The starting design is an antibody Fv against thioredoxin from Hymenobacter.

Target sequence: MTFVSQLSPPPHTTDTAVLLVLLPITTNDSRQQHRIRVALEQLQQQLSPAIRVLKIDEATHPAVVHSFHAQQLPACVLVRQGVELWRQQGLPDAENEVALLLSKLTYNDPTCTVS

Starting design: VH: EVQLQQSGTVLARPGTSVKMSCKASGYTFTNYDIHWVKQRPGQGLEWIGSIYPGDGKTNYKQKFKGKAKLTAVTSASTAYMEVNSLTNEDSAVYYCTRAQSVLHLDYWGQGTLVTVSA VL: DIQMTQTTSSLSASLGDRVTIGCRASQDIDDALNWYQQKPDGAVRLLIYYTDLSGSGVPSRFSGSGSGTHFSLTISNLEQEDIGTYFCHQIYSDSITFGSGTKLEIK

Here is the predicted structure of the unmutated complex.
Amino acid sequence: MTFVSQLSPPPHTTDTAVLLVLLPITTNDSRQQHRIRVALEQLQQQLSPAIRVLKIDEATHPAVVHSFHAQQLPACVLVRQGVELWRQQGLPDAENEVALLLSKLTYNDPTCTVS
Amino acid sequence: EVQLQQSGTVLARPGTSVKMSCKASGYTFTNYDIHWVKQRPGQGLEWIGSIYPGDGKTNYKQKFKGKAKLTAVTSASTAYMEVNSLTNEDSAVYYCTRAQSVLHLDYWGQGTLVTVSA
Amino acid sequence: DIQMTQTTSSLSASLGDRVTIGCRASQDIDDALNWYQQKPDGAVRLLIYYTDLSGSGVPSRFSGSGSGTHFSLTISNLEQEDIGTYFCHQIYSDSITFGSGTKLEIK
């Protein structure tokens, strides 16, 4: 599993959310893998710094992917402070979902106790 | 509030079995994995295995296959672990913990102490 | 299995200190590392996930850093309640493993 922003990662805080992109076994289609990676890098640029994109392949991490119990793959899951905020079937769409994903972060603003 | 309440201390003889419980509250029990972790006195944490109460599927560390049995009763929101053929090496505190997405062990039970002595 | 090594088994520090606890993986695990605190009474909680992201309700004086094979947990402005044992935990492989723990005491 790898964070998509490795090439040009923006600064992030300890409150940064993670968008997990769960990919099915696609061992025979390197062209599709490349297209997905490029699309997720574009999405990462638009979501930074509030959301980091993490790509997880079933081919290399089957138990981790299955632990999310998605009914179908691909799927994506948004997590903040260790808590799942949202999920969907299918790949994220950079053109239509940036505002939606960012809106999920304002729903449950966890407040730490201030000393 | 998410809580995992574990059963009390067990004093056991070698060769017997122990079954301990982990009662969950404050969340939808069938939507999260329950993991079990062993800690011997003065030592680190060792993963035993997991169960998904939604379908009853289990995963075990190879060392614990046949040694530990994980079950769940969804109507009681309770996970169970049975450890068989007890030896002194099984004397430990056993924790249940909830796995959030990406195997976050975010809420832990208070632990069950098992002491095996002849 | 991926071995997780915490070479410092115990630490003593004073209130208000800045403390750093290390963890090393036997192979590159990207950022797939969590930190847990175990209180003296045995209670365990998640502090940090994915190297440097804070768990729910965790004070800001706890921070994580690192990548690949070398990771650190830093506690700034040490408080009495921070007494306990700190464990790293890798989630990169299907075979989950923990570090051996670092016990923190206040002198």

Numbering runs sequentially along each chain, not by an antibody scheme. Every structure and every effect on binding here comes from computation, not experiment.

Heavy CDR-H3 lies against target Leu20, Phe68 and Gly82 to Glu84, while heavy Asp33 and Tyr52 meet target His69. Light Tyr49 and Ser56 hydrogen-bond to the target's backbone around Gln81, light Asp31 and Asp52 pair with target Arg52, and CDR-L3 reaches target His61 and Ala63. Each new design is compared with the parent, the best design so far.

Problem: In the model, does light aspartate 94 to tyrosine tighten or loosen the complex?

Solution: It loosens the modelled complex. This CDR-L3 aspartate touches target Ala63 and hydrogen-bonds to its backbone. Tyrosine rests against target Pro62 and Ala63 and bonds to His66 instead, while light Asp52 stops nestling against target His12. In this parent, the new contacts apparently do not repay the losses.

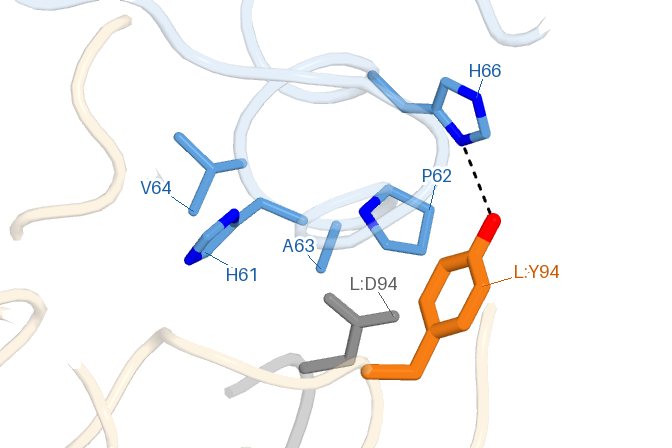
Light aspartate 94 to tyrosine near target Pro62, Ala63 and His66, with the old side chain gray, the new one orange and the target blue. In every panel, a dashed line is a polar contact in that particular model; the text goes by what most predictions agree on, which may be fewer bonds.

Problem: Can I order light isoleucine 91 to valine without expecting to lose binding?

Solution: No, predicted binding drops sharply. Ile91, in CDR-L3, only grazes target Met1 and Val64, yet with valine the model cannot place the antibody reliably. Such faint contacts do not explain this; the extra carbon may support the neighbouring loops.

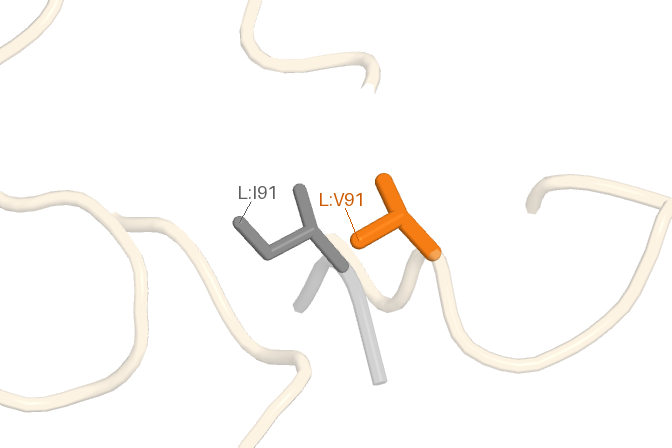
Light isoleucine 91 to valine, with no target residue close enough to draw.

Problem: Would light tyrosine 49 to phenylalanine change how strongly the antibody is predicted to bind?

Solution: Yes, it is predicted to bind far more weakly. This framework tyrosine lies against target Gln81 and Gly82 and hydrogen-bonds to their backbone. Phenylalanine keeps the ring but lacks the hydroxyl, and no dependable pose remains, suggesting that the hydroxyl anchors this loop.

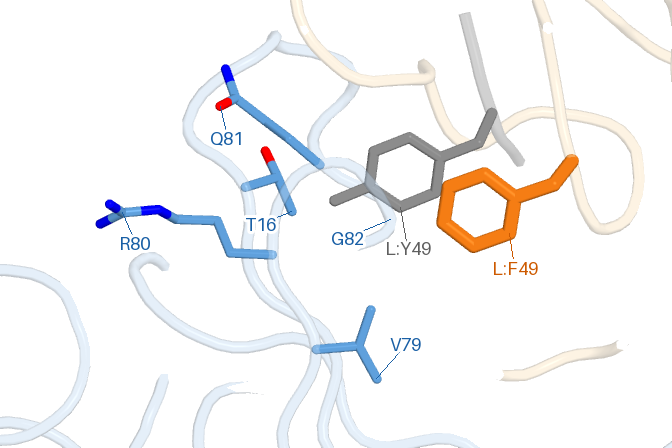
Light tyrosine 49 to phenylalanine beside target Gln81 and Gly82.

Problem: Does heavy aspartate 106 to glutamate tighten or loosen the computed complex?

Solution: It loosens the computed complex. Asp106, at the base of CDR-H3, brushes target Gly82, whereas glutamate makes no lasting contact. Light Leu53 also gains contact with target Val18. Neither change explains the loss, though a longer acid may suit the loop's base poorly.

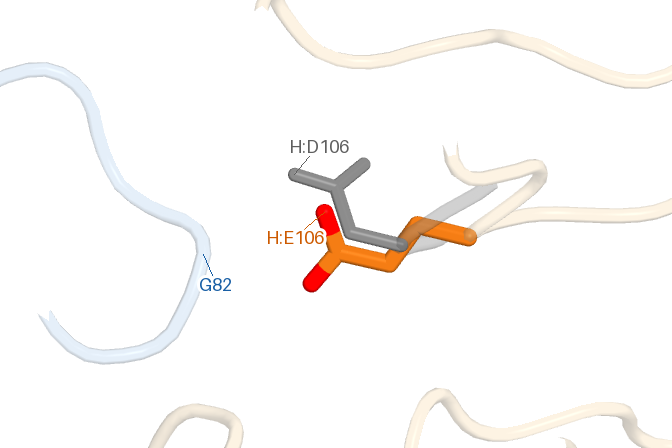
Heavy aspartate 106 to glutamate near target Gly82.

Problem: Can I order heavy valine 102 to leucine, heavy histidine 104 to asparagine and light isoleucine 96 to threonine together without expecting to lose binding?

Solution: Yes, predicted binding improves, and this design becomes the parent. In CDR-H3, Leu102 keeps valine's contacts with target Leu20 and Phe68, perhaps filling that hydrophobic patch better. Asn104 only skims target Gly82, where histidine sat snugly. Light position 96 makes no steady contact either way, and light Leu53 again meets target Val18. No single replacement can take the credit.

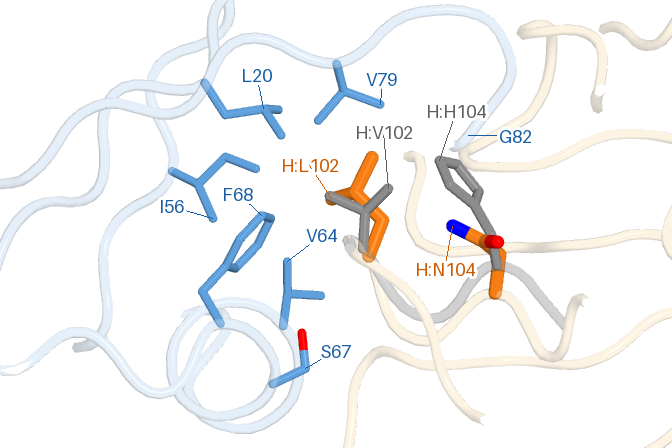
Heavy valine 102 to leucine and histidine 104 to asparagine, with target Leu20, Phe68 and Gly82.

Problem: Would heavy aspartate 33 to histidine, glutamine 100 to tyrosine and leucine 102 to phenylalanine together alter predicted binding?

Solution: Yes, predicted binding is much weaker. In the parent, Asp33 hydrogen-bonds to target His69, Gln100 bonds to the backbone of target Gly82, and Leu102 sits against target Leu20 and Phe68. The new design finds no convincing pose. The added rings may crowd the interface, but their effects cannot be separated.

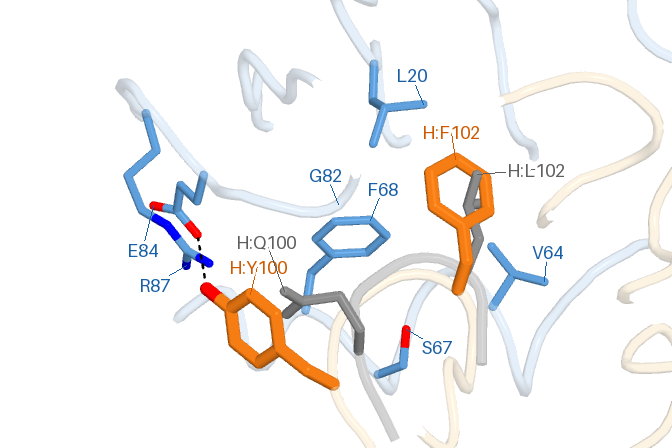
Heavy leucine 102 to phenylalanine and glutamine 100 to tyrosine, with target Leu20, Phe68 and Gly82.

Problem: In the model, does heavy tyrosine 52 to arginine tighten or loosen the complex?

Solution: It loosens the modelled complex greatly. The CDR-H2 tyrosine leans on target His69. Arginine keeps that contact and adds a hydrogen bond to the backbone of target His66, but the pose shifts. A flat ring probably seats His69 better than a flexible, charged chain does.

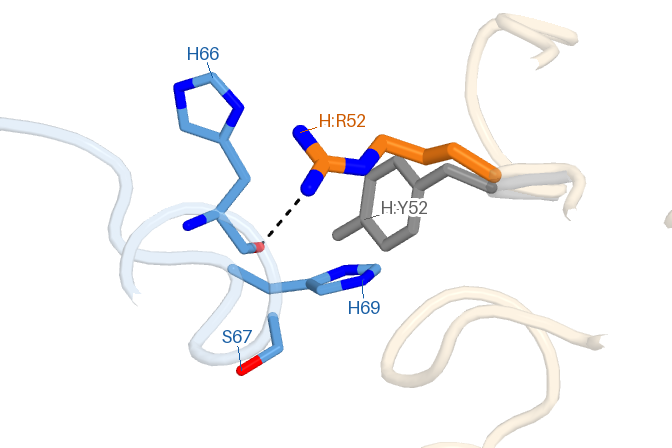
Heavy tyrosine 52 to arginine near target His66 and His69, with the old binder laid onto the new pose.

Problem: Can I order heavy glutamine 100 to serine without expecting to lose binding?

Solution: Yes, predicted binding holds steady. The shorter serine gives up glutamine's hydrogen bond to the backbone of target Gly82 and only brushes Ser67 and Gly82. That bond seems dispensable here. With nothing gained, the parent stays.

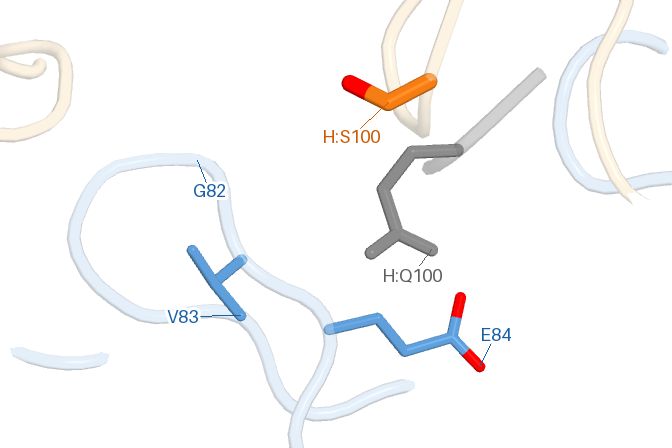
Heavy glutamine 100 to serine beside target Gly82, Val83 and Glu84.

Problem: Would light serine 56 to threonine make any difference to predicted binding?

Solution: No, essentially none is predicted, and serine stays. Both residues bond backbone to backbone with target Gln81, which needs no particular side chain. Threonine adds a bond to that same backbone, perhaps worth little because water could serve equally well.

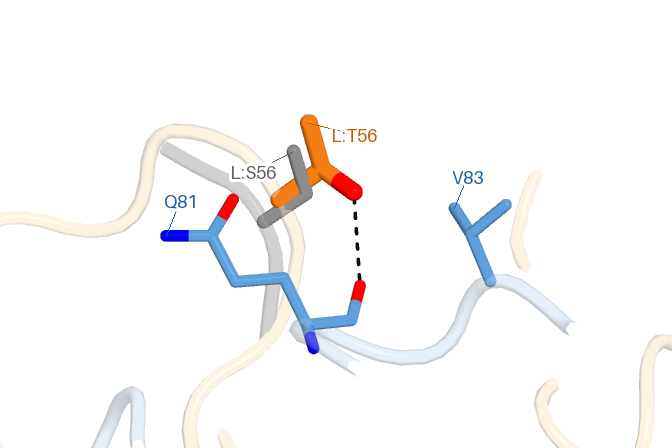
Light serine 56 to threonine near target Gln81 and Val83.

Problem: Does light aspartate 94 to leucine tighten or loosen the computed complex?

Solution: Neither; the computed complex is about as tight as before. In the current parent, Asp94 merely grazes target Pro62 and Ala63. Leucine settles against Ala63, but this hydrophobic contact alone seems too little to matter, and it is not kept.

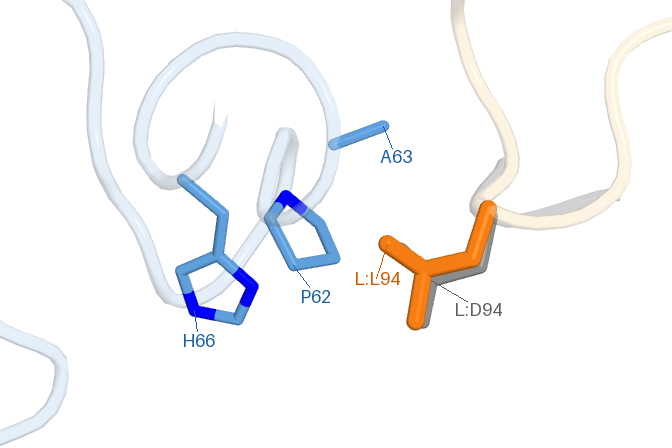
Light aspartate 94 to leucine near target Pro62, Ala63 and His66.

Problem: Can I order light aspartate 30 to glycine without expecting to lose binding?

Solution: Yes, predicted binding stays level. The CDR-L1 aspartate touches and hydrogen-bonds to target His61, and glycine does neither. The contact appears optional, possibly because light Tyr92 also meets His61. The parent is unchanged.

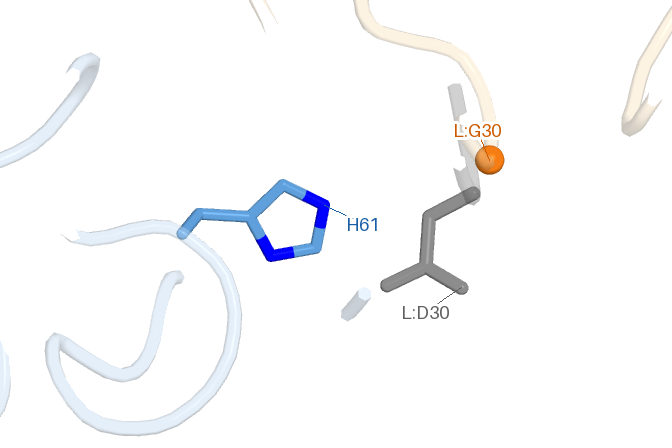
Light aspartate 30 to glycine beside target His61.

Problem: Would light aspartate 94 to tyrosine, made in the current parent, alter predicted binding?

Solution: Yes, predicted binding is far stronger, and this design becomes the parent. Where aspartate hardly reaches the target, tyrosine lies against Ala63 and His66 and hydrogen-bonds to His66. Heavy Asn104 and light Tyr92 also gain bonds to the backbone of target Gly82 and Thr60, respectively.

The same replacement hurt the starting design, where aspartate had a hydrogen bond to lose. The three replacements adopted since may make the trade cheaper. Leucine's lack of effect suggests that tyrosine's reach to His66 matters.

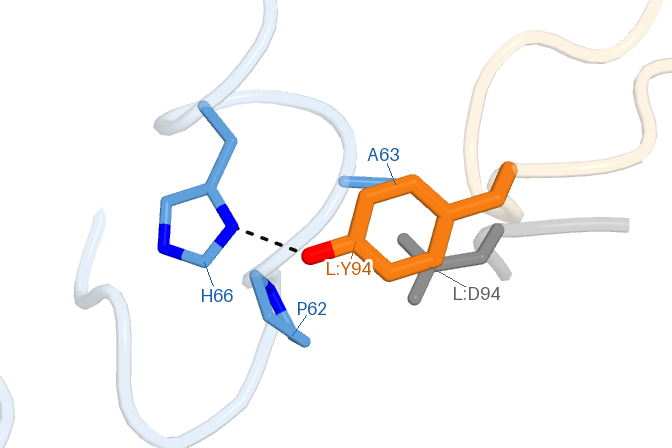
Light aspartate 94 to tyrosine with target Pro62, Ala63 and His66.

Problem: In the model, does heavy aspartate 106 to serine tighten or loosen the complex?

Solution: It tightens the modelled complex, giving a new parent. Neither residue steadily touches the target. Heavy Gln100 regains its bond to the backbone of target Gly82 but leaves Val83, and heavy Ser101 loses its bond to target Glu84. These contacts offer no clear explanation. Given glutamate's earlier result, a small neutral residue may help CDR-H3 settle.

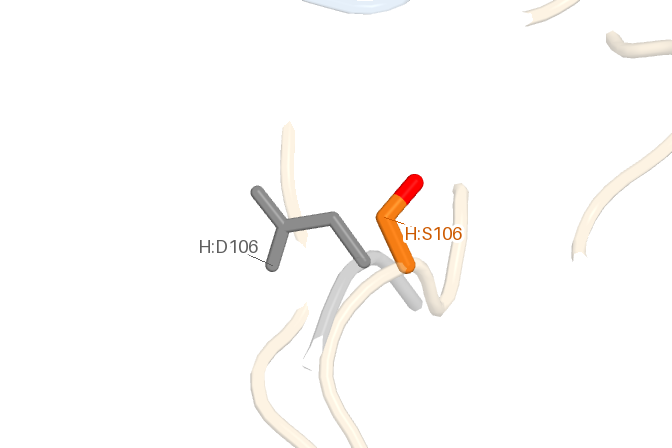
Heavy aspartate 106 to serine, with no target residue near enough to draw.

Problem: Can I order light tyrosine 92 to serine without expecting to lose binding?

Solution: No, predicted binding drops, so tyrosine stays. Tyr92, in CDR-L3, rests on target His61 and bonds to the backbone of Thr60; serine only hydrogen-bonds to His61. Heavy Leu103, light Tyr50 and light Ile91 gain contacts with target Ala63, Ile56 and Val64, respectively, but these apparently cannot make up for the ring.

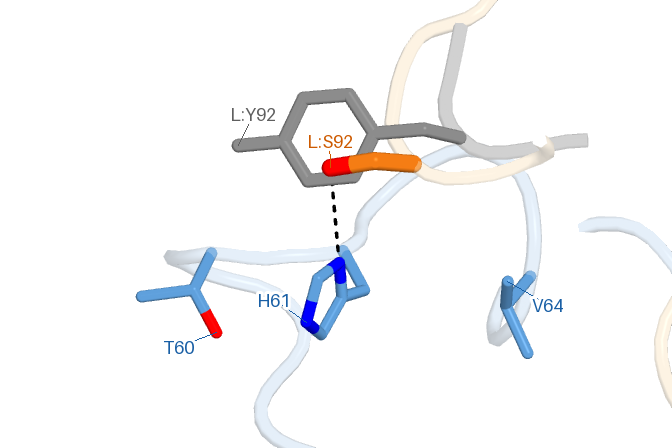
Light tyrosine 92 to serine near target Thr60, His61 and Val64.

Problem: Would heavy aspartate 33 to serine change predicted binding?

Solution: No, the prediction is essentially the same, and aspartate stays. This CDR-H1 residue touches and hydrogen-bonds to target His69, while serine makes no lasting contact. Heavy Tyr52 may be enough to hold that histidine.

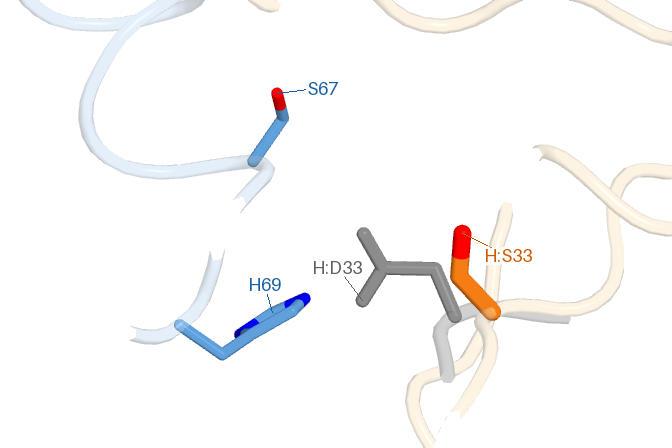
Heavy aspartate 33 to serine near target Ser67 and His69.

Problem: Do heavy tyrosine 52 to serine, heavy asparagine 104 to leucine and light leucine 53 to histidine together tighten or loosen the computed complex?

Solution: They loosen the computed complex severely, and no trustworthy pose emerges. The design removes the ring against target His69, the polar side chain at target Gly82 and the hydrophobic partner of target Val18. Any could be responsible, although the arginine design already marks heavy Tyr52 as sensitive.

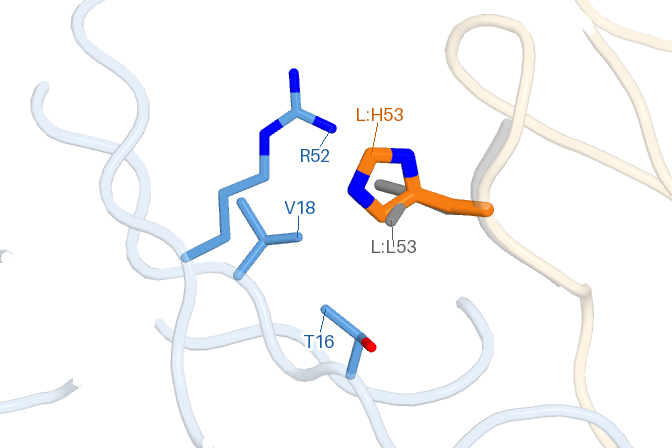
Light leucine 53 to histidine near target Thr16, Val18 and Arg52, with the variant laid onto the earlier design's pose.

The best design carries heavy valine 102 to leucine, histidine 104 to asparagine and aspartate 106 to serine, plus light aspartate 94 to tyrosine and isoleucine 96 to threonine. It is predicted to bind far better than the start, with a confidently modelled interface.

Final design: VH: EVQLQQSGTVLARPGTSVKMSCKASGYTFTNYDIHWVKQRPGQGLEWIGSIYPGDGKTNYKQKFKGKAKLTAVTSASTAYMEVNSLTNEDSAVYYCTRAQSLLNLSYWGQGTLVTVSA VL: DIQMTQTTSSLSASLGDRVTIGCRASQDIDDALNWYQQKPDGAVRLLIYYTDLSGSGVPSRFSGSGSGTHFSLTISNLEQEDIGTYFCHQIYSYSTTFGSGTKLEIK

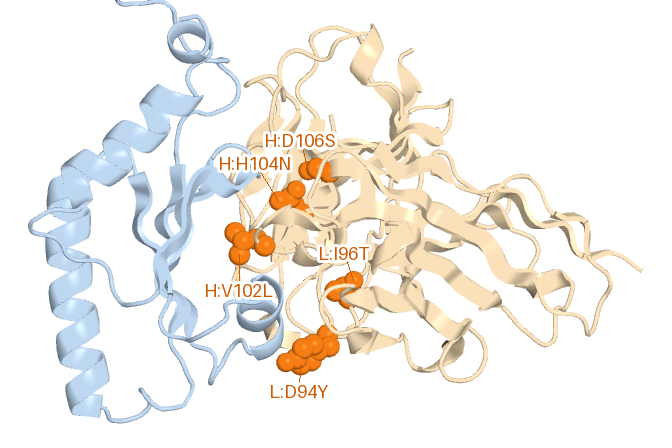
The whole final complex, with the target pale blue, the binder pale orange and side chains that differ from the start as orange spheres.

For this target, the predictions favor tyrosines around its histidines: heavy 52 at His69, light 92 at His61 and, once heavy Leu102, heavy Asn104 and light Thr96 are present, light 94 at His66. They also favor light Tyr49, with its hydroxyl, at the backbone of target Gln81 and Gly82. The best model sets an aliphatic heavy 102 against target Leu20 and Phe68, a polar heavy 104 at Gly82, a hydrophobic light 53 at Val18 and an acidic light 52 at Arg52, though none is tested alone.

Positions with little direct contact matter too, with isoleucine favored at light 91 and serine at heavy 106. Heavy 33 and 100 each tolerate serine, light 30 glycine and light 56 threonine. The predictions argue against removing the Tyr49 hydroxyl, shortening light Ile91, lengthening the acid at heavy 106, adding rings at heavy 33, 100 and 102 together, or trading the rings at heavy 52 and light 92 for a new hydrogen bond.